Designing a minibinder against ribose 1,5-bisphosphate phosphokinase

The target is ribose 1,5-bisphosphate phosphokinase from Aestuariispira.

Target sequence: MTQQQEGTLVLVVGPSGSGKDSLIRAVRERLAGDSRFHFAKRVITRAEHDGIEDHIHTTMDGFQLSEEGNAFLLHWHAHGHAYGIPGHIRHVLEMGQHVIVNVSRGVIEQAMAQYGHVRVIAVQASLETAFKRLKERGRESEEEIAQRLKRYDFPIPAIANVFQVDNDGSFDDAVTCFTEFLFELA

Starting binder sequence: MEKEEIKEILKEAKRYRKQIEFAVKEYKKNGAEFWFEVLIAIAKKYPGARKEVIELLKELEKENQ

Folding the sequences together gives this model.
């Protein structure tokens, strides 16, 4: 009872078009029922759902109040929206479960300052693959997609222990790679 | 000075009551544990909300039994 090892907080990062959310969902499904792993839901002020991520919605006012009351383990702002990881995730980690969560790479230093067992999974895809995936969504012109991809910035703090998952080729291989990494934590 | 203090208390109450109503509505809609955390956070942040939040938490727990 008194000598439980704490779980690892696994931060999954990657640019738009990398397939990060689809990959997390597939890994979650493969690991369904495995009590070693907890896939955290994010709290997001964006109301629209793409059908891939299961998140908790709130308004910007609700988010700000929650932030002021320290209801988040981690929180950040991006693209006119706010994102948070619920504070109870600290308890999940303390009970020894590994937590997997989708975050902005800008949050990595915040997480490492607050918690001692942090690992980073960087989901990678070539610009060609990212372009193809964004085009298949059908909401943007090819020129708009190209402009978005020119502004991609992938710096990850040098102190982070990063595991790279290649999502350019076989999706099943990427899911297996991700899953095998998680089994090595256990 | 006292008049300004009263204005701030009322403004604060208007803000947190709105957020309490939102959190209760969301909890009844989807059952997400996060909304209990939000109610607890409001009670910790705003002493004026504490009694109301405690009563709400008790009521929500009974409805889940």
């Amino acid at each position: 009872m008194t000598q439980q090892q704490e779980g690892t907080l696994v931060l999954v990062v990657g640019p738009s078009g990398s397939g990060k959310d689809s990959l997390i969902r597939a890994v979650r499904e493969r690991l369904a029922g495995d009590s070693r792993f907890h896939f955290a839901k994010r709290v997001i002020t964006r109301a629209e759902h793409d059908g891939i991520e299961d998140h908790i919605h709130t308004t910007m006012d609700g988010f700000q109040l929650s932030e002021e009351g320290n209801a988040f383990l981690l929180h950040w702002h991006a693209h006119g929206h706010a994102y948070g990881i619920p504070g109870h995730i600290r308890h999940v980690l303390e009970m020894g479960q590994h937590v997997i969560v989708n975050v902005s790479r800008g949050v990595i230093e915040q997480a490492m300052a607050q918690y001692g067992h942090v690992r980073v999974i960087a989901v990678q895809a070539s610009l060609e693959t990212a372009f193809k995936r964004l085009k298949e969504r059908g909401r943007e012109s090819e020129e708009e997609i190209a402009q978005r991809l020119k502004r991609y910035d992938f710096p990850i703090p040098a102190i982070a222990n990063v595991f790279q998952v290649d999502n350019d080729g076989s999706f099943d291989d990427a899911v297996t790679c991700f899953t095998e990494f998680l089994f090595e934590l256990a | 000075m006292e008049k300004e203090e009263i204005k701030e208390i009322l403004k604060e109450a208007k803000r947190y009551r709105k957020q309490i109503e939102f959190a209760v509505k969301e909890y009844k809609k989807n059952g997400a544990e996060f909304w209990f955390e939000v109610l607890i956070a409001i009670a910790k942040k705003y002493p004026g909300a504490r009694k109301e939040v405690i009563e709400l938490l008790k009521e929500l727990e009974k409805e889940n039994q």

All structures and outcomes here are computed, so they are plausible predictions that no measurement has confirmed.

1. The starting binder is the first reference, the design a variant must beat. The variant p.Phe22Asn/p.Ile42Leu alters its first and second helices, where neither residue has assignable contacts because the binder cannot be reliably placed. Computed binding goes down. Placement stays uncertain, leaving no structural explanation.

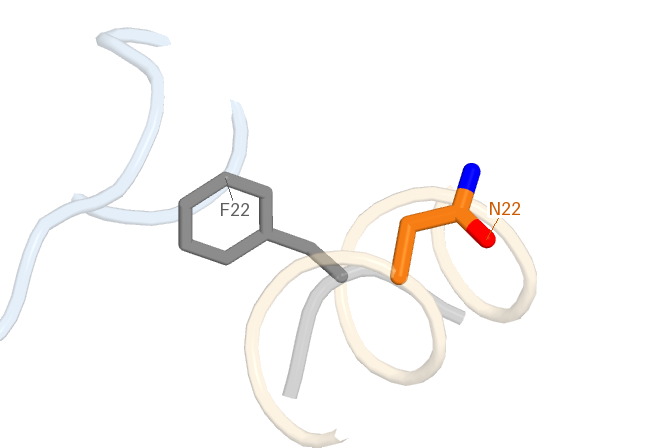
The p.Phe22Asn site, with the old binder overlaid on the new pose and no target residue near enough to draw; close-ups show old side chains gray, new ones orange and target residues blue. In every panel, a dashed line is a polar contact in that particular model; the text counts only contacts that most of the models share.

2. In p.Glu37Asp/p.Val38Leu, two second-helix residues with unknown partners change. The pair is predicted to be roughly neutral. Both replacements preserve side-chain character, and the binder still has no dependable position.

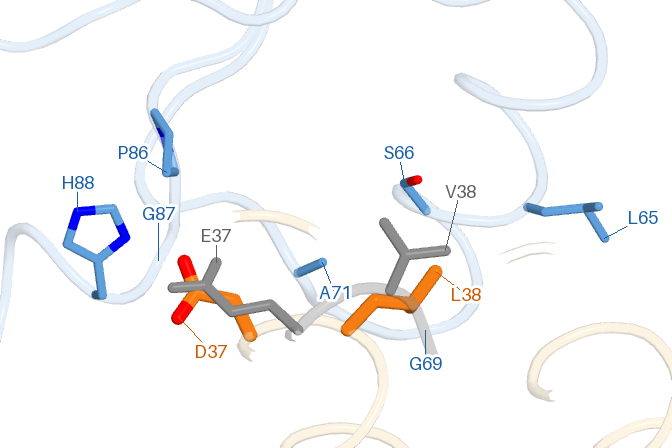
The p.Glu37Asp/p.Val38Leu sites with target Ser66, Ala71, Pro86 and His88.

3. The replacement p.Trp35Leu shrinks a second-helix aromatic residue whose contacts are also undefined. The predicted effect is negative. Lost nonpolar surface could matter, but the complex is too uncertain to tell.

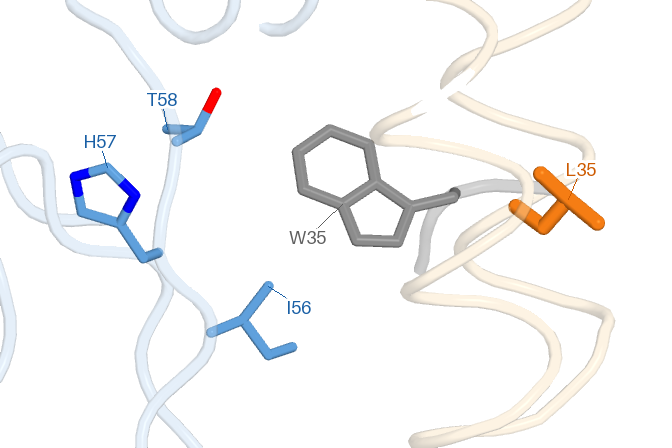
The p.Trp35Leu site with target Ile56, His57 and Thr58.

4. The variant p.Gln19Tyr/p.Phe34Val/p.Val38Tyr/p.Lys45Asn changes one first-helix and three second-helix residues, none with established partners. It is expected to be a weaker binder. No trustworthy arrangement emerges, and no single replacement can be blamed.

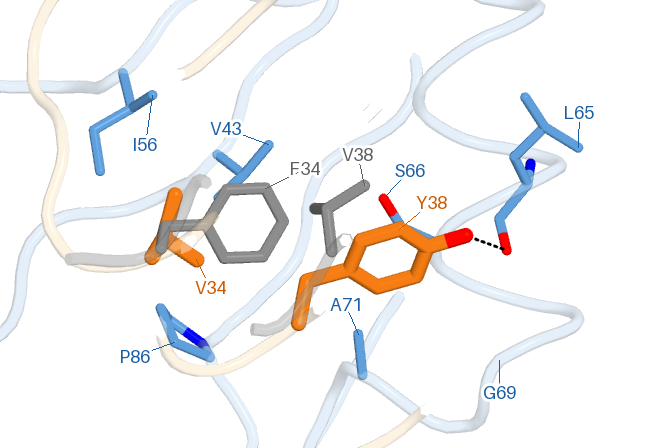
The p.Phe34Val/p.Val38Tyr sites with target Val43, Ile56, Ser66, Ala71 and Pro86.

5. Next, p.Glu37Tyr/p.Asn64Arg changes the second helix and the binder's tail, again at residues without known contacts. Computed binding goes up sharply, and this variant becomes the reference. The binder now docks convincingly, with Tyr37 against target His88 and Arg64 making no lasting contact. An aromatic ring suits a histidine neighbor, so tyrosine is the likelier cause, though it is not tested alone.

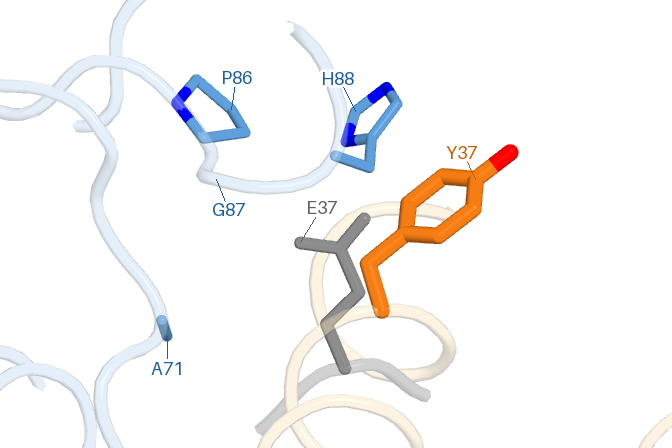
The p.Glu37Tyr site with target Ala71, Pro86, Gly87 and His88.

6. The pair p.Phe34Trp/p.Trp35Thr alters adjacent second-helix residues. Phe34 nestles among target Val43, Ile56, Ser66, Ala71, Phe72 and Pro86, while Trp35 rests on target Thr58. The predicted effect is strongly negative. The binder shifts: Trp34 loses target Ala71, Thr35 has no steady partner, and Gln19 leaves target Glu68, although Tyr37 gains target Gly87. An oversized ring at 34 and lost surface at 35 may both contribute.

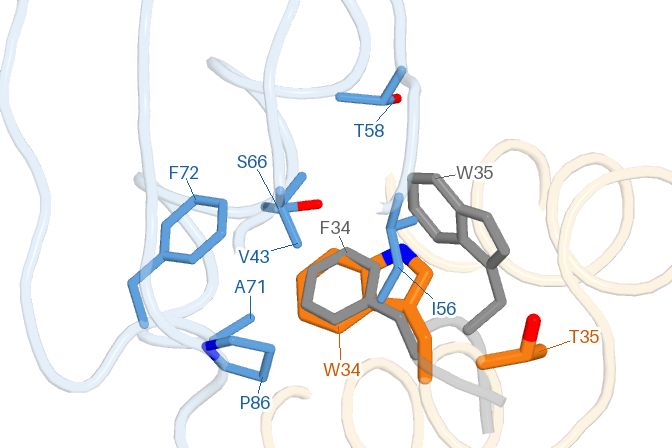
The p.Phe34Trp/p.Trp35Thr sites with target Val43, Ile56, Thr58, Phe72 and Pro86.

7. In p.Val38Lys/p.Ala41Phe, two small second-helix residues grow. Val38 grazes target Ser66 and Ala71, and Ala41 skims target Gly69, Asn70 and Ala71. This variant is expected to be a much weaker binder. It can no longer be placed reliably, perhaps because a charge or a rigid ring fits poorly so close to the target's loop.

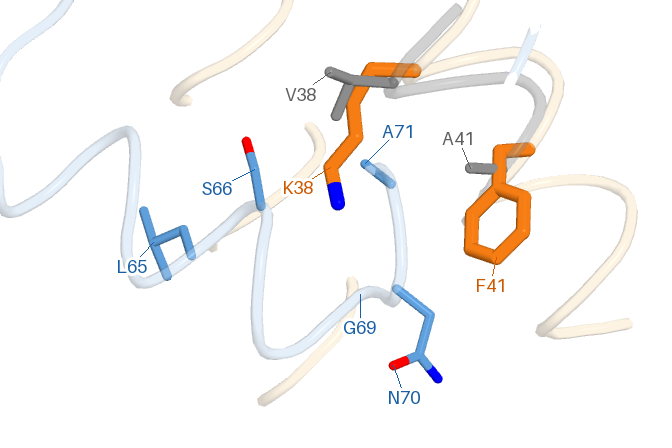
The p.Val38Lys/p.Ala41Phe sites with target Ser66, Gly69, Asn70 and Ala71.

8. On its own, p.Phe34Ile puts a branched side chain into the mostly nonpolar patch around target Val43, Phe72 and Pro86. Computed binding goes down steeply. Docking becomes uncertain, suggesting that the smaller isoleucine leaves the patch underfilled in this reference.

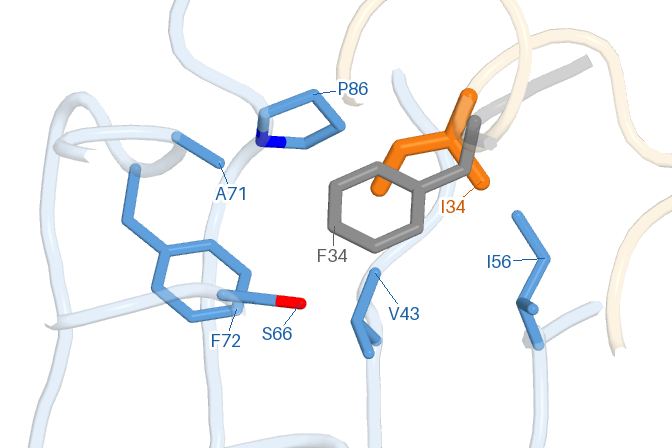
The p.Phe34Ile site with target Val43, Ile56, Ser66, Ala71, Phe72 and Pro86.

9. The variant p.Phe22Asn/p.Ala32Met/p.Phe34His/p.Lys45Tyr changes Phe34 in its patch and three other contacts. Phe22 lies against target Gly62 and Leu65, and the loop residue Ala32 brushes target Ile56. Lys45 hydrogen-bonds to the backbone of target Glu68 and touches target Gly69 and Asn70. The combination is predicted to be highly deleterious. No defined binding position survives, plausibly because two nonpolar contacts turn polar and the lysine's bond is removed.

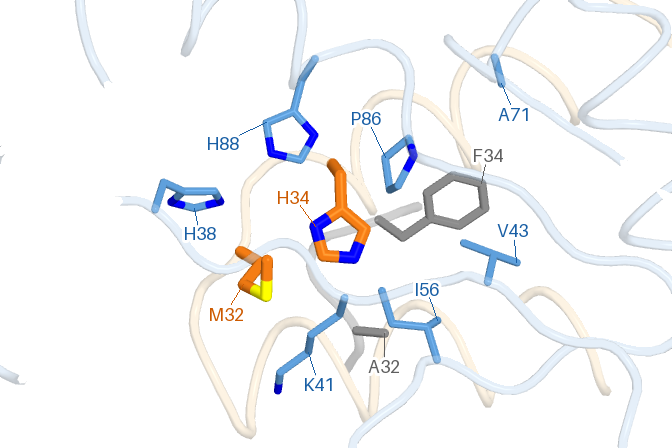
The p.Phe34His/p.Ala32Met sites with target Lys41, Val43, Ile56 and Pro86.

10. With p.Phe34Leu/p.Tyr46Phe, the patch around target Phe72 is offered leucine, and a binder loop residue that just reaches target Glu68 loses its hydroxyl. The predicted effect is strongly negative. The complex becomes unreliable. Underfilling at 34 would agree with variant 8, although Phe46 may contribute.

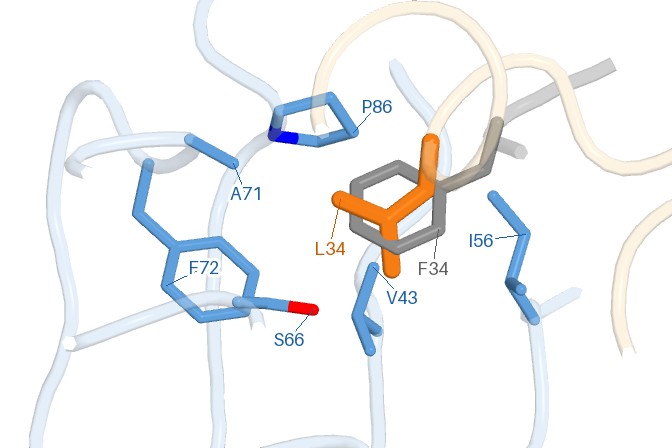
The p.Phe34Leu site with target Val43, Ile56, Phe72 and Pro86.

11. The pair p.Gln19Val/p.Phe22Thr shortens two first-helix residues that face a target helix. Gln19 touches target Leu65 and Glu68, and Phe22 covers target Gly62 and Leu65. A much weaker binder is expected. Its position is no longer clear, possibly because short side chains cannot cover that helix as well.

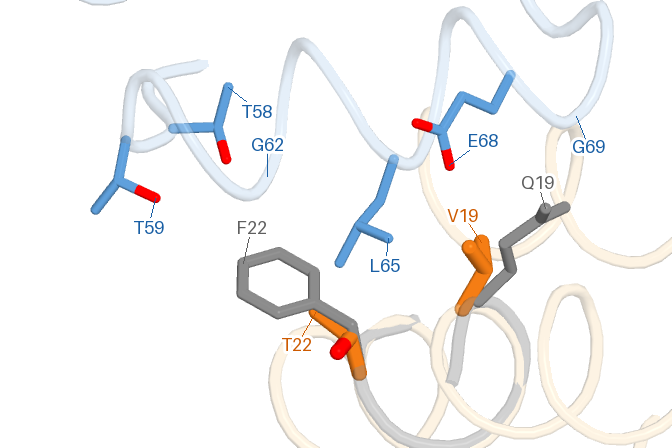
The p.Gln19Val/p.Phe22Thr sites, with the variant overlaid on the earlier pose, near target Gly62, Leu65 and Glu68.

12. In p.Lys18Arg/p.Lys45Glu, first-helix Lys18 starts with a glancing contact to target Leu65, and second-helix Lys45 with its bond to the backbone of target Glu68. Computed binding goes down sharply. Arg18 settles against target Leu65 and Arg15 meets target Glu68 as Gln19 leaves it, but Glu45 merely grazes target Asn70. Glutamate cannot donate the lysine's hydrogen bond and brings negative charge near target Glu68, making it the likelier cause.

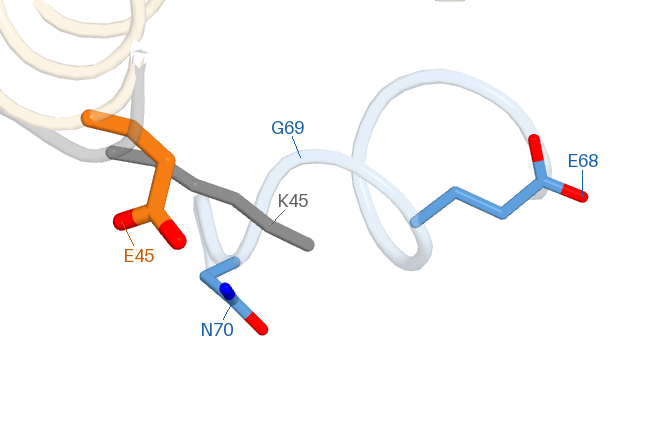
The p.Lys45Glu site with target Glu68, Gly69 and Asn70.

13. The variant p.Phe34Met/p.Trp35Leu/p.Ala41Leu/p.Lys45Tyr reworks the second helix, whose old residues meet the target's nonpolar patch, Thr58, the Asn70 loop and the Glu68 backbone, respectively. It is predicted to be severely deleterious. Docking is again ambiguous. Losing two rings and the lysine together could explain this, but their shares cannot be separated.

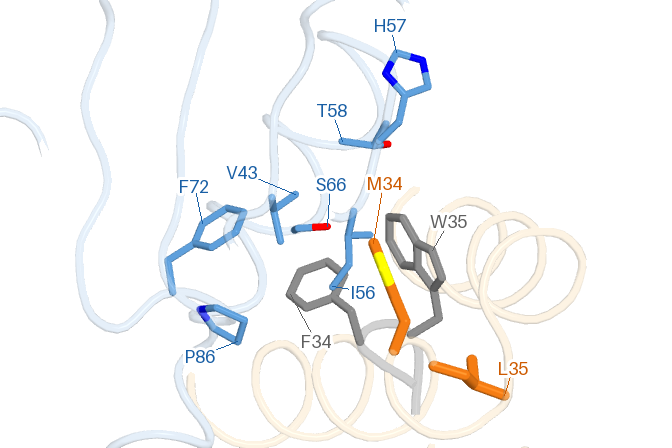
The p.Phe34Met/p.Trp35Leu sites, with the variant overlaid on the earlier pose, near target Val43, Ile56, Thr58 and Phe72.

14. The single replacement p.Ala32Glu puts an acid in the loop between the first two helices, where alanine only brushes target Ile56. It is predicted to be beneficial and is carried into the new reference. Glu32 forms a salt bridge with target Lys41 and lies against target Ile56. Its extra reach and complementary charge probably account for the gain.

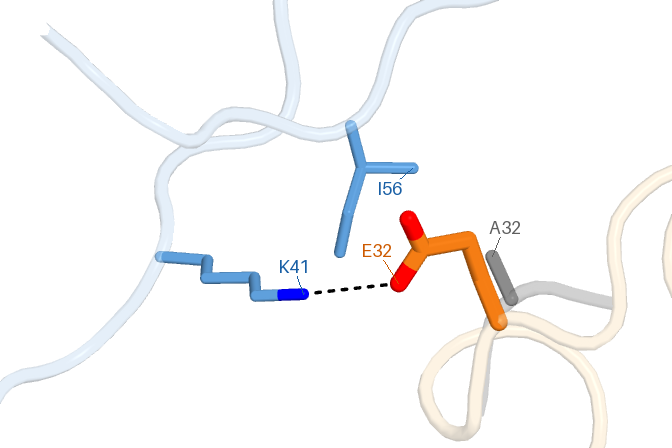
The p.Ala32Glu site with target Lys41 and Ile56.

15. The pair p.Leu10Lys/p.Phe34Ile changes a first-helix residue with no persistent target contact and the ring touching target Val43, Ile56, Ala71, Phe72 and Pro86. Computed binding goes down greatly. The binder loses its defined placement, as in variant 8, so Glu32 apparently cannot offset these changes. Lys10 might also disturb the binder's fold.

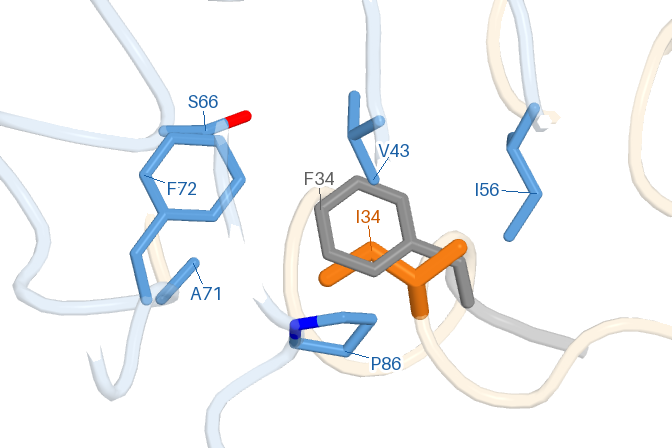
The p.Phe34Ile site with target Val43, Ile56, Ala71, Phe72 and Pro86.

16. In p.Gln19Ile/p.Ile42Val, the old glutamine rests on target Leu65 and Glu68, while the old isoleucine skims target Gly69. This variant is expected to be a stronger binder and becomes the reference. Both new residues keep those partners, while Phe34 regains target Ser66 and Ala41 presses against target Ala71. Isoleucine may suit target Leu65 better, and valine may allow a closer approach, but neither is tested alone.

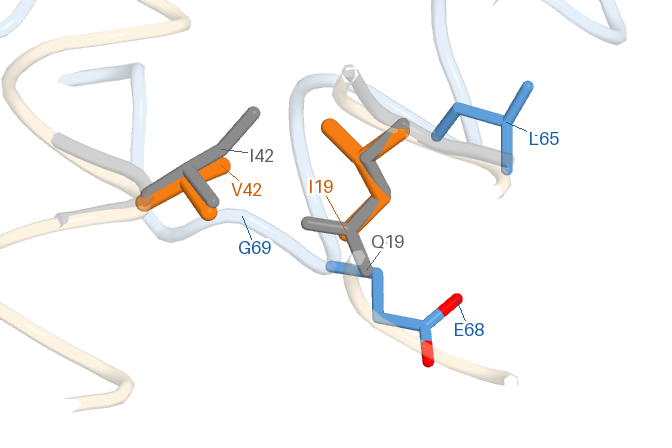
The p.Gln19Ile/p.Ile42Val sites with target Leu65, Glu68 and Gly69.

17. The variant p.Lys28Arg/p.Phe34Ile/p.Val38Leu/p.Ala41Gln changes first-helix Lys28, which has no steady partner, Phe34 in its patch, and Val38 and Ala41, both against target Ala71. The predicted effect is positive, and all four replacements pass into the reference. Arg28 stays unengaged. Ile34 retains target Val43, Ala71, Phe72 and Pro86 but gives up Ile56 and Ser66. Leu38 spans target Ser66, Gly69 and Ala71, and Gln41 hydrogen-bonds to the backbone of target Asn70. Trp35 moves from target Thr58 to Ile56, Glu33 gains target His88, and Tyr37 gains target Ala71. Neighbors thus seem to cover what isoleucine vacates, which could explain the contrast with variants 8 and 15, though no one replacement earns the credit.

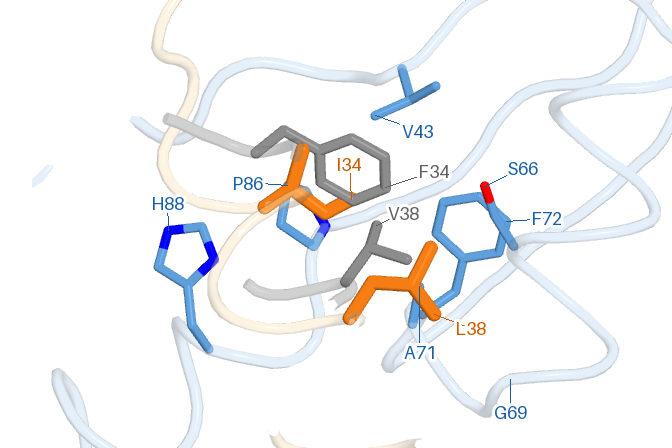
The p.Phe34Ile/p.Val38Leu sites with target Val43, Ser66, Gly69, Ala71, Phe72 and Pro86.

18. The pair p.Ile19Pro/p.Leu38Ser replaces the isoleucine against target Leu65 and Glu68 and the leucine across target Ser66, Gly69 and Ala71. It is predicted to be strongly deleterious. Pro19 keeps only target Leu65, and Ser38 scarcely reaches target Ala71. Arg15 loses a salt bridge to target Glu68, and Gln41 trades its hydrogen bond for simple contact with target Asn70. Lys18 gains target Leu65 and Tyr37 gains target His91, evidently without compensating. Proline probably distorts the first helix, while serine likely leaves a gap.

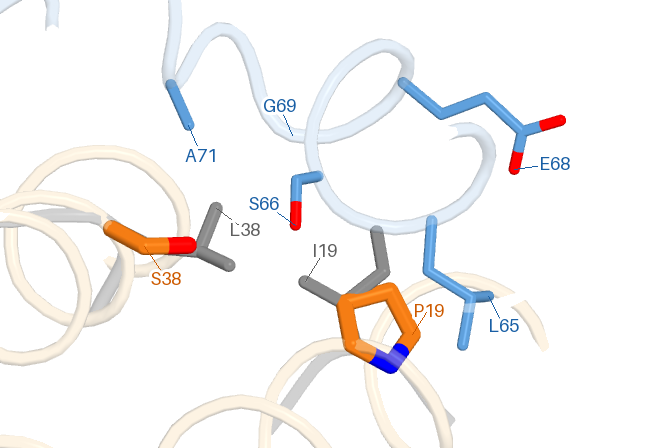
The p.Leu38Ser/p.Ile19Pro sites with target Leu65, Ser66, Glu68, Gly69 and Ala71.

Variant 17 is the best design overall, with a confidently modelled interface and far stronger predicted binding than the start. It carries p.Gln19Ile/p.Lys28Arg/p.Ala32Glu/p.Phe34Ile/p.Glu37Tyr/p.Val38Leu/p.Ala41Gln/p.Ile42Val/p.Asn64Arg.

Final binder sequence: MEKEEIKEILKEAKRYRKIIEFAVKEYRKNGEEIWFYLLIQVAKKYPGARKEVIELLKELEKERQ

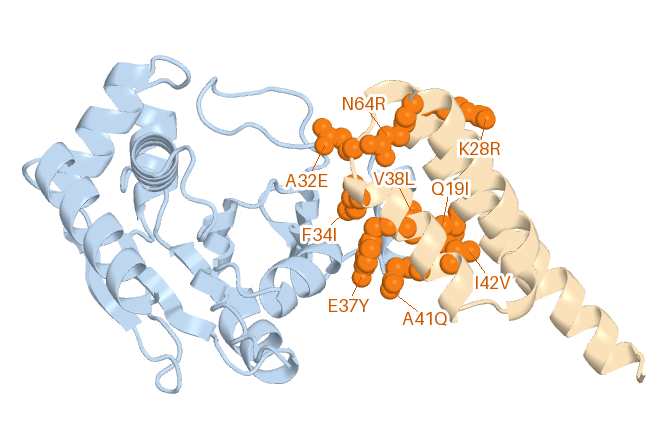
The whole final complex, with the target pale blue, the binder pale orange and side chains that differ from the start as orange spheres.

The predictions favor a nonpolar center on the binder's second helix. Position 34 fills the patch around target Val43, Ala71, Phe72 and Pro86, using phenylalanine, or isoleucine when accompanied by changes that include Leu38 and Gln41. Around it, the favored designs place tryptophan at 35 by target Ile56, tyrosine at 37 by target His88, and leucine at 38 over target Ser66, Gly69 and Ala71. On the first helix, nonpolar Ile19 and Phe22 cover target Leu65.

At the edges, the predictions favor complementary polar groups: an acid at 32 for target Lys41, Arg15 for target Glu68, and the hydrogen-bond donors Gln41 and Lys45 for the backbone of target Asn70 and Glu68. They argue against shrinking position 34 without support nearby. Less certainly, since the evidence is mostly from combined replacements, they disfavor small residues at 22 or 35, proline at 19, lysine or serine at 38, large nonpolar residues at 41, and giving up Lys45, particularly for an acid.